# Design review of a minibinder against the S1 motif domain-containing protein from Strongyloididae

Target sequence: MSSEKKKSDVNIKAMTIRELKQIRNCQKYSGIVIKKMDKHLTFRWSCLEMLDKFVGRYKNSLLGKWMTSLNGIVLGCVKTVIKNDCLIIEDQNCLHTDVSFYFIIFSPKINRSYQCTVTKVEKKYVLGKLFDIIPCMIKQVPEDVSIGSEVTFKFVRAEFKGKLAMLSGTFDGFVEAS

Starting binder sequence: SELTEEELKLPFSQQAIRVFQRKIKRMIEEGGISERRRKMLIALLRVLRNVANPENKIVADELIAKLKQ

Predicted starting complex, target first:
Amino acid sequence: MSSEKKKSDVNIKAMTIRELKQIRNCQKYSGIVIKKMDKHLTFRWSCLEMLDKFVGRYKNSLLGKWMTSLNGIVLGCVKTVIKNDCLIIEDQNCLHTDVSFYFIIFSPKINRSYQCTVTKVEKKYVLGKLFDIIPCMIKQVPEDVSIGSEVTFKFVRAEFKGKLAMLSGTFDGFVEAS
Amino acid sequence: SELTEEELKLPFSQQAIRVFQRKIKRMIEEGGISERRRKMLIALLRVLRNVANPENKIVADELIAKLKQ
């Protein structure tokens, strides 16, 4: 009981785009895909000096969140490109632009198995992290699963609190060491 | 996009600045810019110049000079 409170945290860093691409290339059914999202952005002239900051905040606000239009959880942004000429609407003092974001996402499929790292052990389930950011709840785990175990779970469903998703599934084995 | 492959690797702010500068250059070449629009474009270029990389600062200064003619 008391050990759960302090020892369950693992200092997990968010994965880089390079690491995510490597996983996609090395695992046939990783669930990682790159998808384009088009967005119309409007910037008042007072904000033009901070364009990269606002675009960065927008991208960071989506990290770890489920985007229905993408059918998946945002893991990062591979690139951001401008689609058309900027427009000036004089009576609004705004710069209008269409942007394509190329997000690297996790798009899980029911009954597919995915790998995660166990971060906390509870009585009837374990909690883990997929790709260092996606929380997972895994049921029907054997007693020898511990914090730091690399396990495979069969995906059952995503559960949402707003746009934050937690994956739920059942234990499917230990990750084979190579 | 009319940006080069190298320009598309730049931060979004620099991509946007470059697209806007190309649009203004085209407007200058086609002529017919009203005095009100000319003043607005100069003000905007000055704002964008503040965050522009060295290459885009040079282009901004050239465009401002042309607009003041």

All structures and outcomes here are computed predictions, and none has been tested by experiment.

1. The binder with F12Q is predicted to underperform the starting design. Binder Phe12, in helix 2, rests against target Val55, Thr80, Ile82 and Val99, while its backbone hydrogen-bonds to target Asp52. With glutamine there, the binder cannot be placed reliably on the target. A flexible, polar amide is probably a poor replacement for an aromatic ring in this largely nonpolar pocket. The starting design remains the current lead.

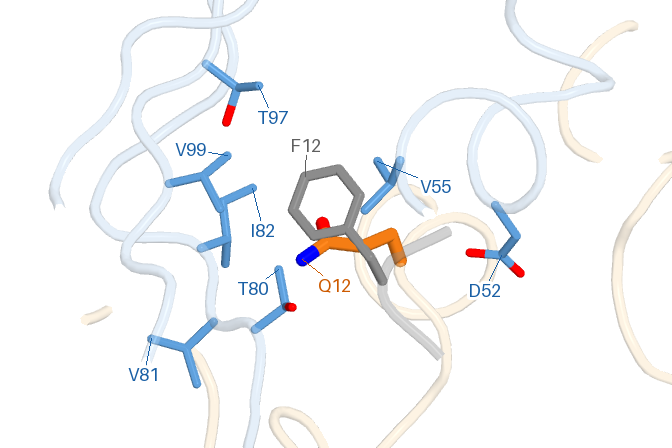
F12Q is overlaid on the earlier design's pose, with the old side chain in gray, the new one in orange, and target residues including Val55, Thr80, Ile82 and Val99 in blue. Here and below, any dashes link polar atoms that lie close in one sampled model; the discussion ignores those that don't recur across predictions.

2. If we introduce P11R, we see looser predicted binding. Binder Pro11 lies in the loop just before helix 2 and only grazes target Asp52, and the mutant has no dependable bound arrangement. So slight a contact does not explain the loss, though proline's rigidity may help position the neighboring Phe12. Proline stays.

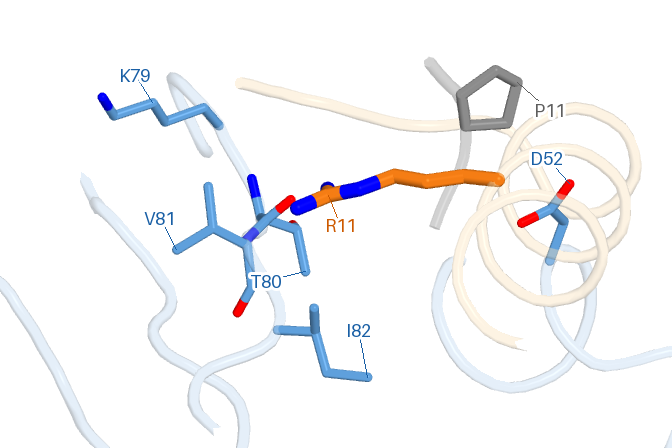
P11R is overlaid on the earlier design's pose, with target Asp52 and Lys79 through Ile82.

3. As a result of L3E, predicted affinity increases. Binder Leu3, in helix 1, just brushes target Ile82, and the glutamate makes no lasting contact with the target. New packing appears in helix 3 instead, between binder Arg36 and target Glu90, binder Leu41 and target Ile88, and binder Asn50 and target Glu49. The benefit therefore seems indirect, perhaps a small change in how the binder sits. L3E is carried forward in the current lead.

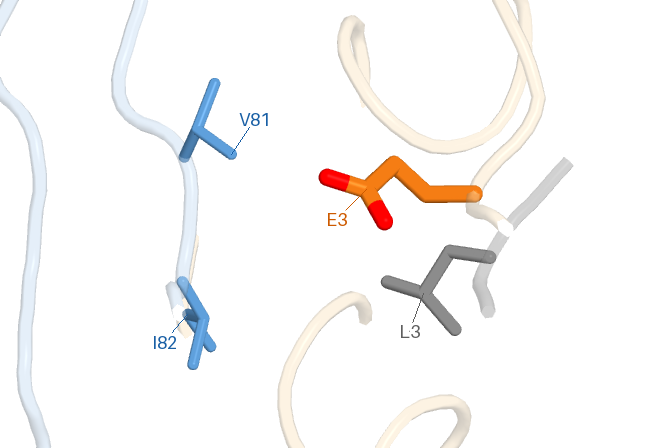
L3E is shown with target Val81 and Ile82.

4. Modelled binding of the target deteriorates after R36N. Binder Arg36, in helix 3, lies against target Glu90 and forms a salt bridge with it. Asparagine holds no steady contact, and binder Asn50 also loses its packing against target Glu49. The short, neutral side chain probably lacks both the reach and the charge to engage this acidic target loop. Arginine is retained.

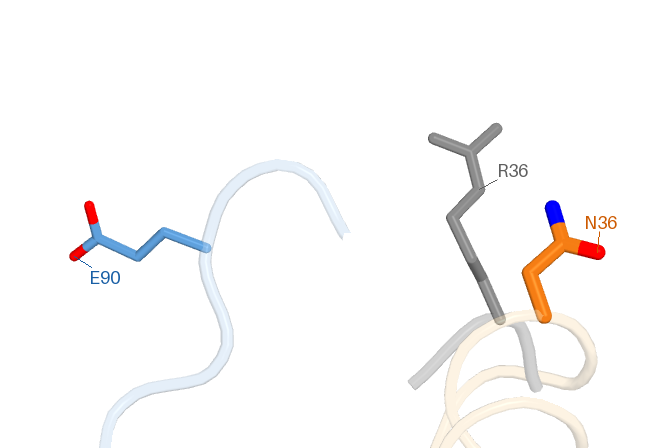
R36N is shown with target Glu90.

5. L44K is expected to strongly disfavor complex formation. Binder Leu44, in helix 3, sits against target Trp45, Leu48 and Ile88, whereas the lysine mutant yields no trustworthy model of the complex. The likely cost is that a charged group must shed water to enter a hydrophobic patch that offers it little in return. The substitution is dropped.

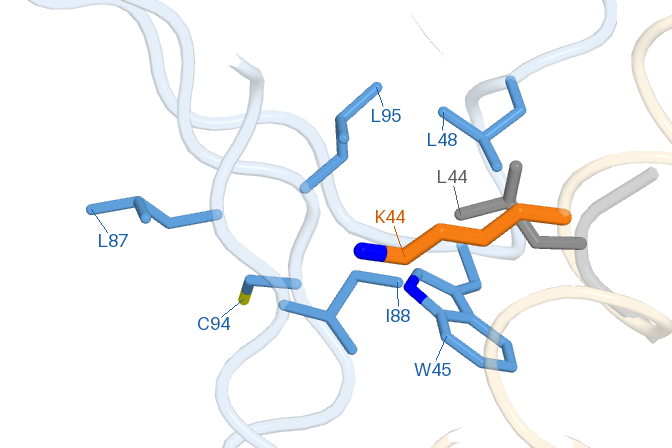
L44K is overlaid on the earlier design's pose, with target residues including Trp45, Leu48, Ile88 and Leu95.

6. The L44F mutant shows essentially unchanged binding in the prediction. Phenylalanine keeps the leucine's partners and extends to target Asn93, Cys94 and Leu95. Other contacts are traded: target Trp45, for example, gains binder Val47 and loses binder Met40, while target Cys86 gains binder Val19 and loses binder Phe20. Taken with L44K, this suggests that nonpolar character matters more here than exact size. The current lead keeps Leu44.

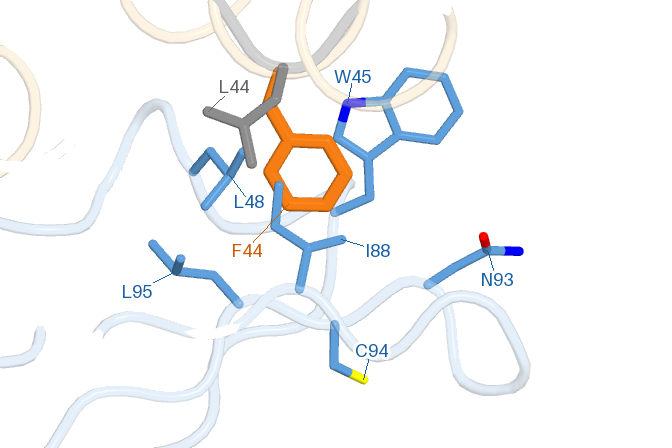
L44F is shown with target Trp45, Leu48, Ile88 and Asn93 through Leu95.

7. The binder with F20H is predicted to outbind the current lead by a wide margin. Binder Phe20, in helix 2, contacts target Cys86, Ile88 and Leu95. Histidine keeps Cys86 and Leu95, exchanges Ile88 for target Thr97, and hydrogen-bonds to the backbone of target His96. Nearby, binder Val19 gains packing against target Asn84 and Cys86, and binder Lys23 shifts its packing from target Asp85 to Ile88. Binder Leu8 loses its packing against target Val81, and binder Gln15 its hydrogen bond to the backbone of target Thr80. Histidine plausibly suits this site because it still offers a flat ring while also satisfying a polar backbone group on a target strand. F20H joins L3E in the current lead.

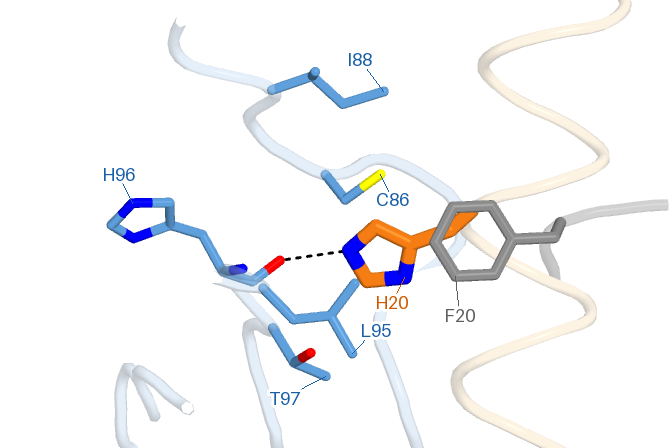
F20H is shown with target Cys86, Ile88, Leu95, His96 and Thr97.

8. If we introduce L48E, we see much looser computed binding. The binder's Leu48, in helix 3, leans on target Leu95, and with glutamate the docking becomes uncertain. A carboxylate is presumably costly to bury against a leucine, and it may also disturb the packing of the binder's own helices. The current lead is unchanged.

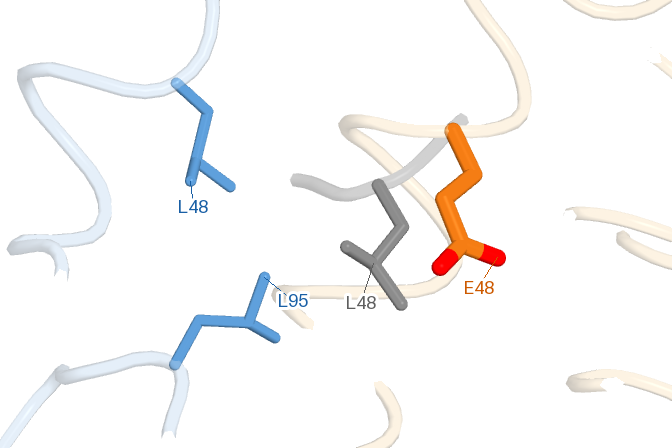
Binder substitution L48E is overlaid on the earlier design's pose, with the target's Leu48 and Leu95.

9. As a result of S13T, predicted affinity decreases sharply. Binder Ser13, in helix 2, fits against target Leu51 and hydrogen-bonds to target Asp52 through both backbone and side chain. Threonine preserves the hydrogen bonds but loses the Leu51 contact. Its extra methyl group may prevent a close fit, although the visible change is small for so large a drop. Serine stays.

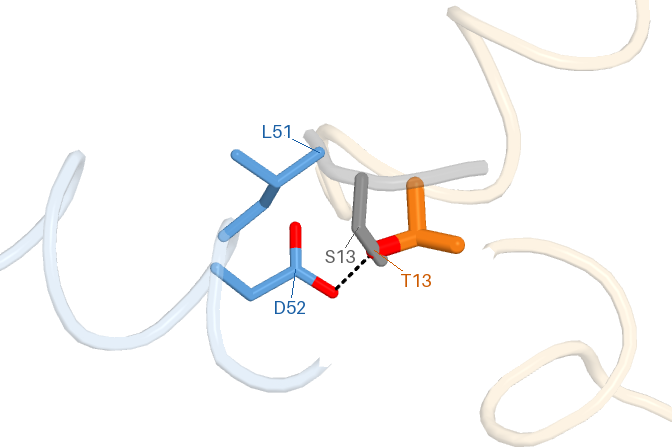
S13T is shown with target Leu51 and Asp52.

10. Modelled binding of the target deteriorates greatly after Q15R. In the current lead, Gln15 of helix 2 makes only glancing contact with target Thr80 and Ile82, and the arginine mutant cannot be positioned with confidence. These contacts do not account for the size of the effect, though a longer, charged side chain may be hard to accommodate beside this target strand. Glutamine is retained.

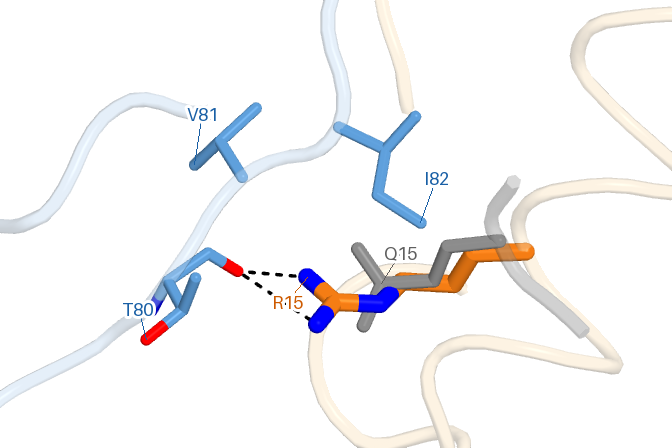
Q15R is shown with target Thr80, Val81 and Ile82.

11. F12W is predicted to weigh heavily against complex formation. Binder Phe12 now occupies a pocket lined by target Phe43, Leu51, Val55, Thr80, Ile82 and Val99. Tryptophan keeps all of these and the backbone hydrogen bond to target Asp52, and it adds target Leu41 and Thr97. Binder Val19 also picks up target Asp85. More contact need not mean a better fit, and the larger ring may crowd the pocket. Together with F12Q, this points to a site selective for both size and nonpolar character. Phenylalanine stays.

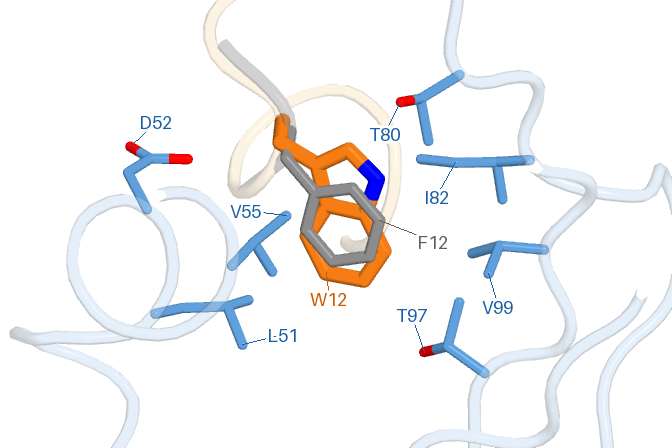
F12W is shown with target residues including Leu51, Val55, Ile82, Thr97 and Val99.

12. The V19I mutant shows far poorer predicted binding. Binder Val19, in helix 2, nestles against target Ile82, Asn84 and Cys86, where a strand runs into a loop. Isoleucine is just one methylene group larger, yet it leaves the binding mode unresolved. A reasonable inference is that valine already fills the available space. The substitution is not kept.

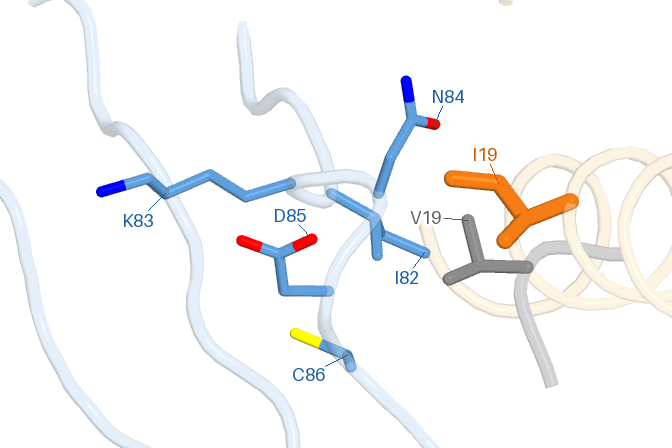
V19I is shown with target Ile82 through Cys86.

13. The binder with V51Y is expected to fall far short of the current lead. Binder Val51, in helix 3, meets Leu48 and Glu49 on a target helix, and no reliable complex emerges with tyrosine. The bulky phenol ring probably cannot fit where the two helices approach each other. Valine is retained.

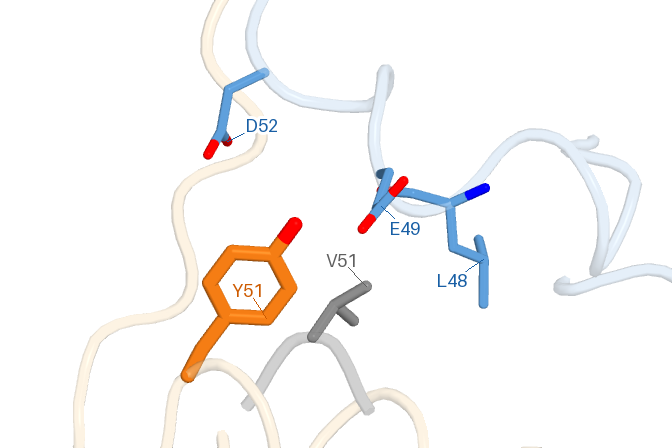
V51Y is overlaid on the earlier design's pose, with target Leu48, Glu49 and Asp52.

14. If we introduce A43V, we see much weaker modelled binding. Binder Ala43, in helix 3, lies against target Trp45, while the mutant's placement is in doubt. Alanine's small methyl group likely lets the helix come close to the indole ring. Valine is bulkier and less favorable in a helix, and either property could contribute. Alanine stays.

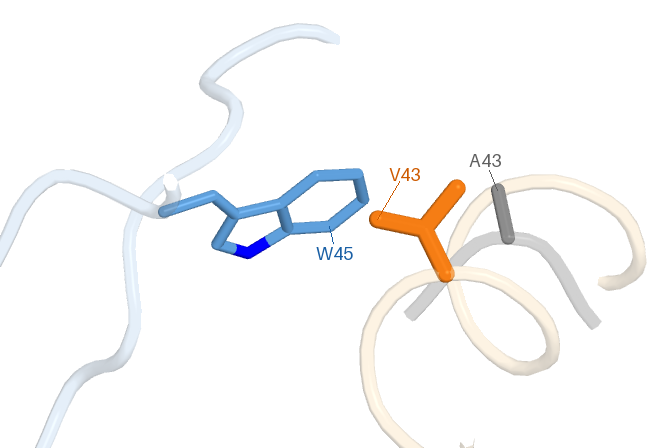
A43V is overlaid on the earlier design's pose, with target Trp45.

15. As a result of L48Y, computed affinity falls steeply. Like the binder leucine it replaces, tyrosine touches target Leu95, and it also reaches the target's Leu48, while binder Met40 gains contact with target Trp45. However, binder His20 loses its packing against target Thr97, binder Leu44 loses target Ile88, and the salt bridge from binder Lys23 to target Asp85 breaks. The larger ring may wedge neighboring parts of the interface apart. The substitution is dropped.

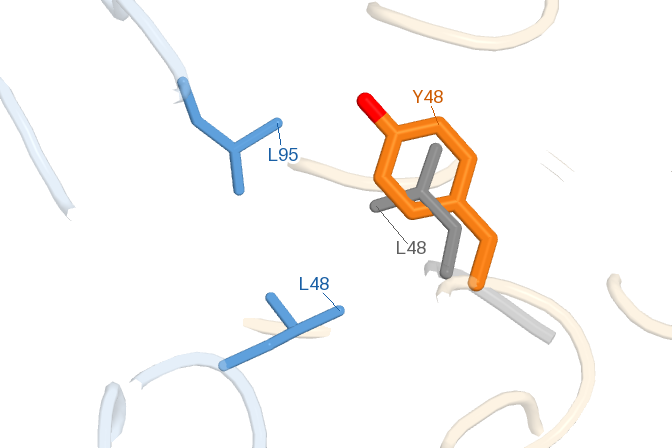
Binder substitution L48Y is shown with the target's Leu48 and Leu95.

The best design overall is L3E/F20H, which has a confidently modelled interface and is predicted to bind far better than the starting design.

Final binder sequence: SEETEEELKLPFSQQAIRVHQRKIKRMIEEGGISERRRKMLIALLRVLRNVANPENKIVADELIAKLKQ

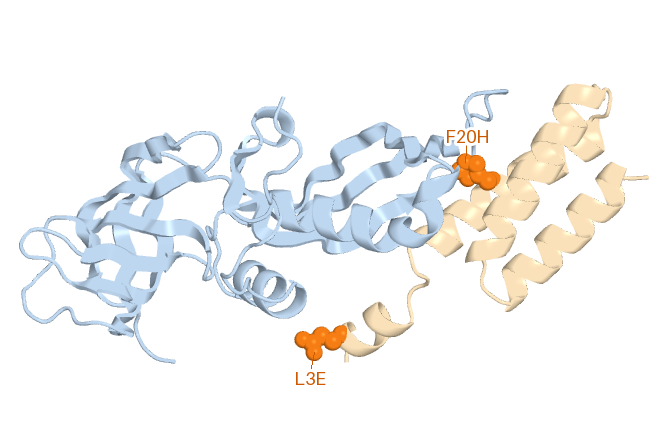
The whole final complex is shown with the target in pale blue, the binder in pale orange, and the L3E/F20H side chains as orange spheres.

The predictions favor an interface carried by binder helices 2 and 3. On helix 2, they favor phenylalanine at position 12 for the target's hydrophobic pocket, serine at 13 beside target Leu51 and Asp52, and a compact valine at 19. At position 20 they prefer histidine, whose ring can both pack and hydrogen-bond to the backbone of target His96.

On helix 3, they favor a nonpolar face made of binder Met40, Leu41, Ala43, Leu44, Val47, Leu48 and Val51, covering target Trp45, Leu48, Ile88 and Leu95. Binder position 44 also accepts phenylalanine, although that is tested only with Phe20 present. Basic side chains complement the target's acidic loop: in the final model, binder Lys23 and Arg26 pair with target Asp85, binder Arg37 with target Glu90, and binder Arg36 with target Asp91. Of these basic residues, only Arg36 is tested by substitution. At the binder's margins, the predictions favor Glu3, Pro11 and Gln15, for reasons the contacts leave open.

The predictions argue against polar or charged replacements at the binder's hydrophobic positions 12, 44 and 48, and against a short, neutral residue at 36. They also disfavor extra bulk at 12, 13, 19, 43, 48 and 51, even when the substitution looks conservative or adds contacts.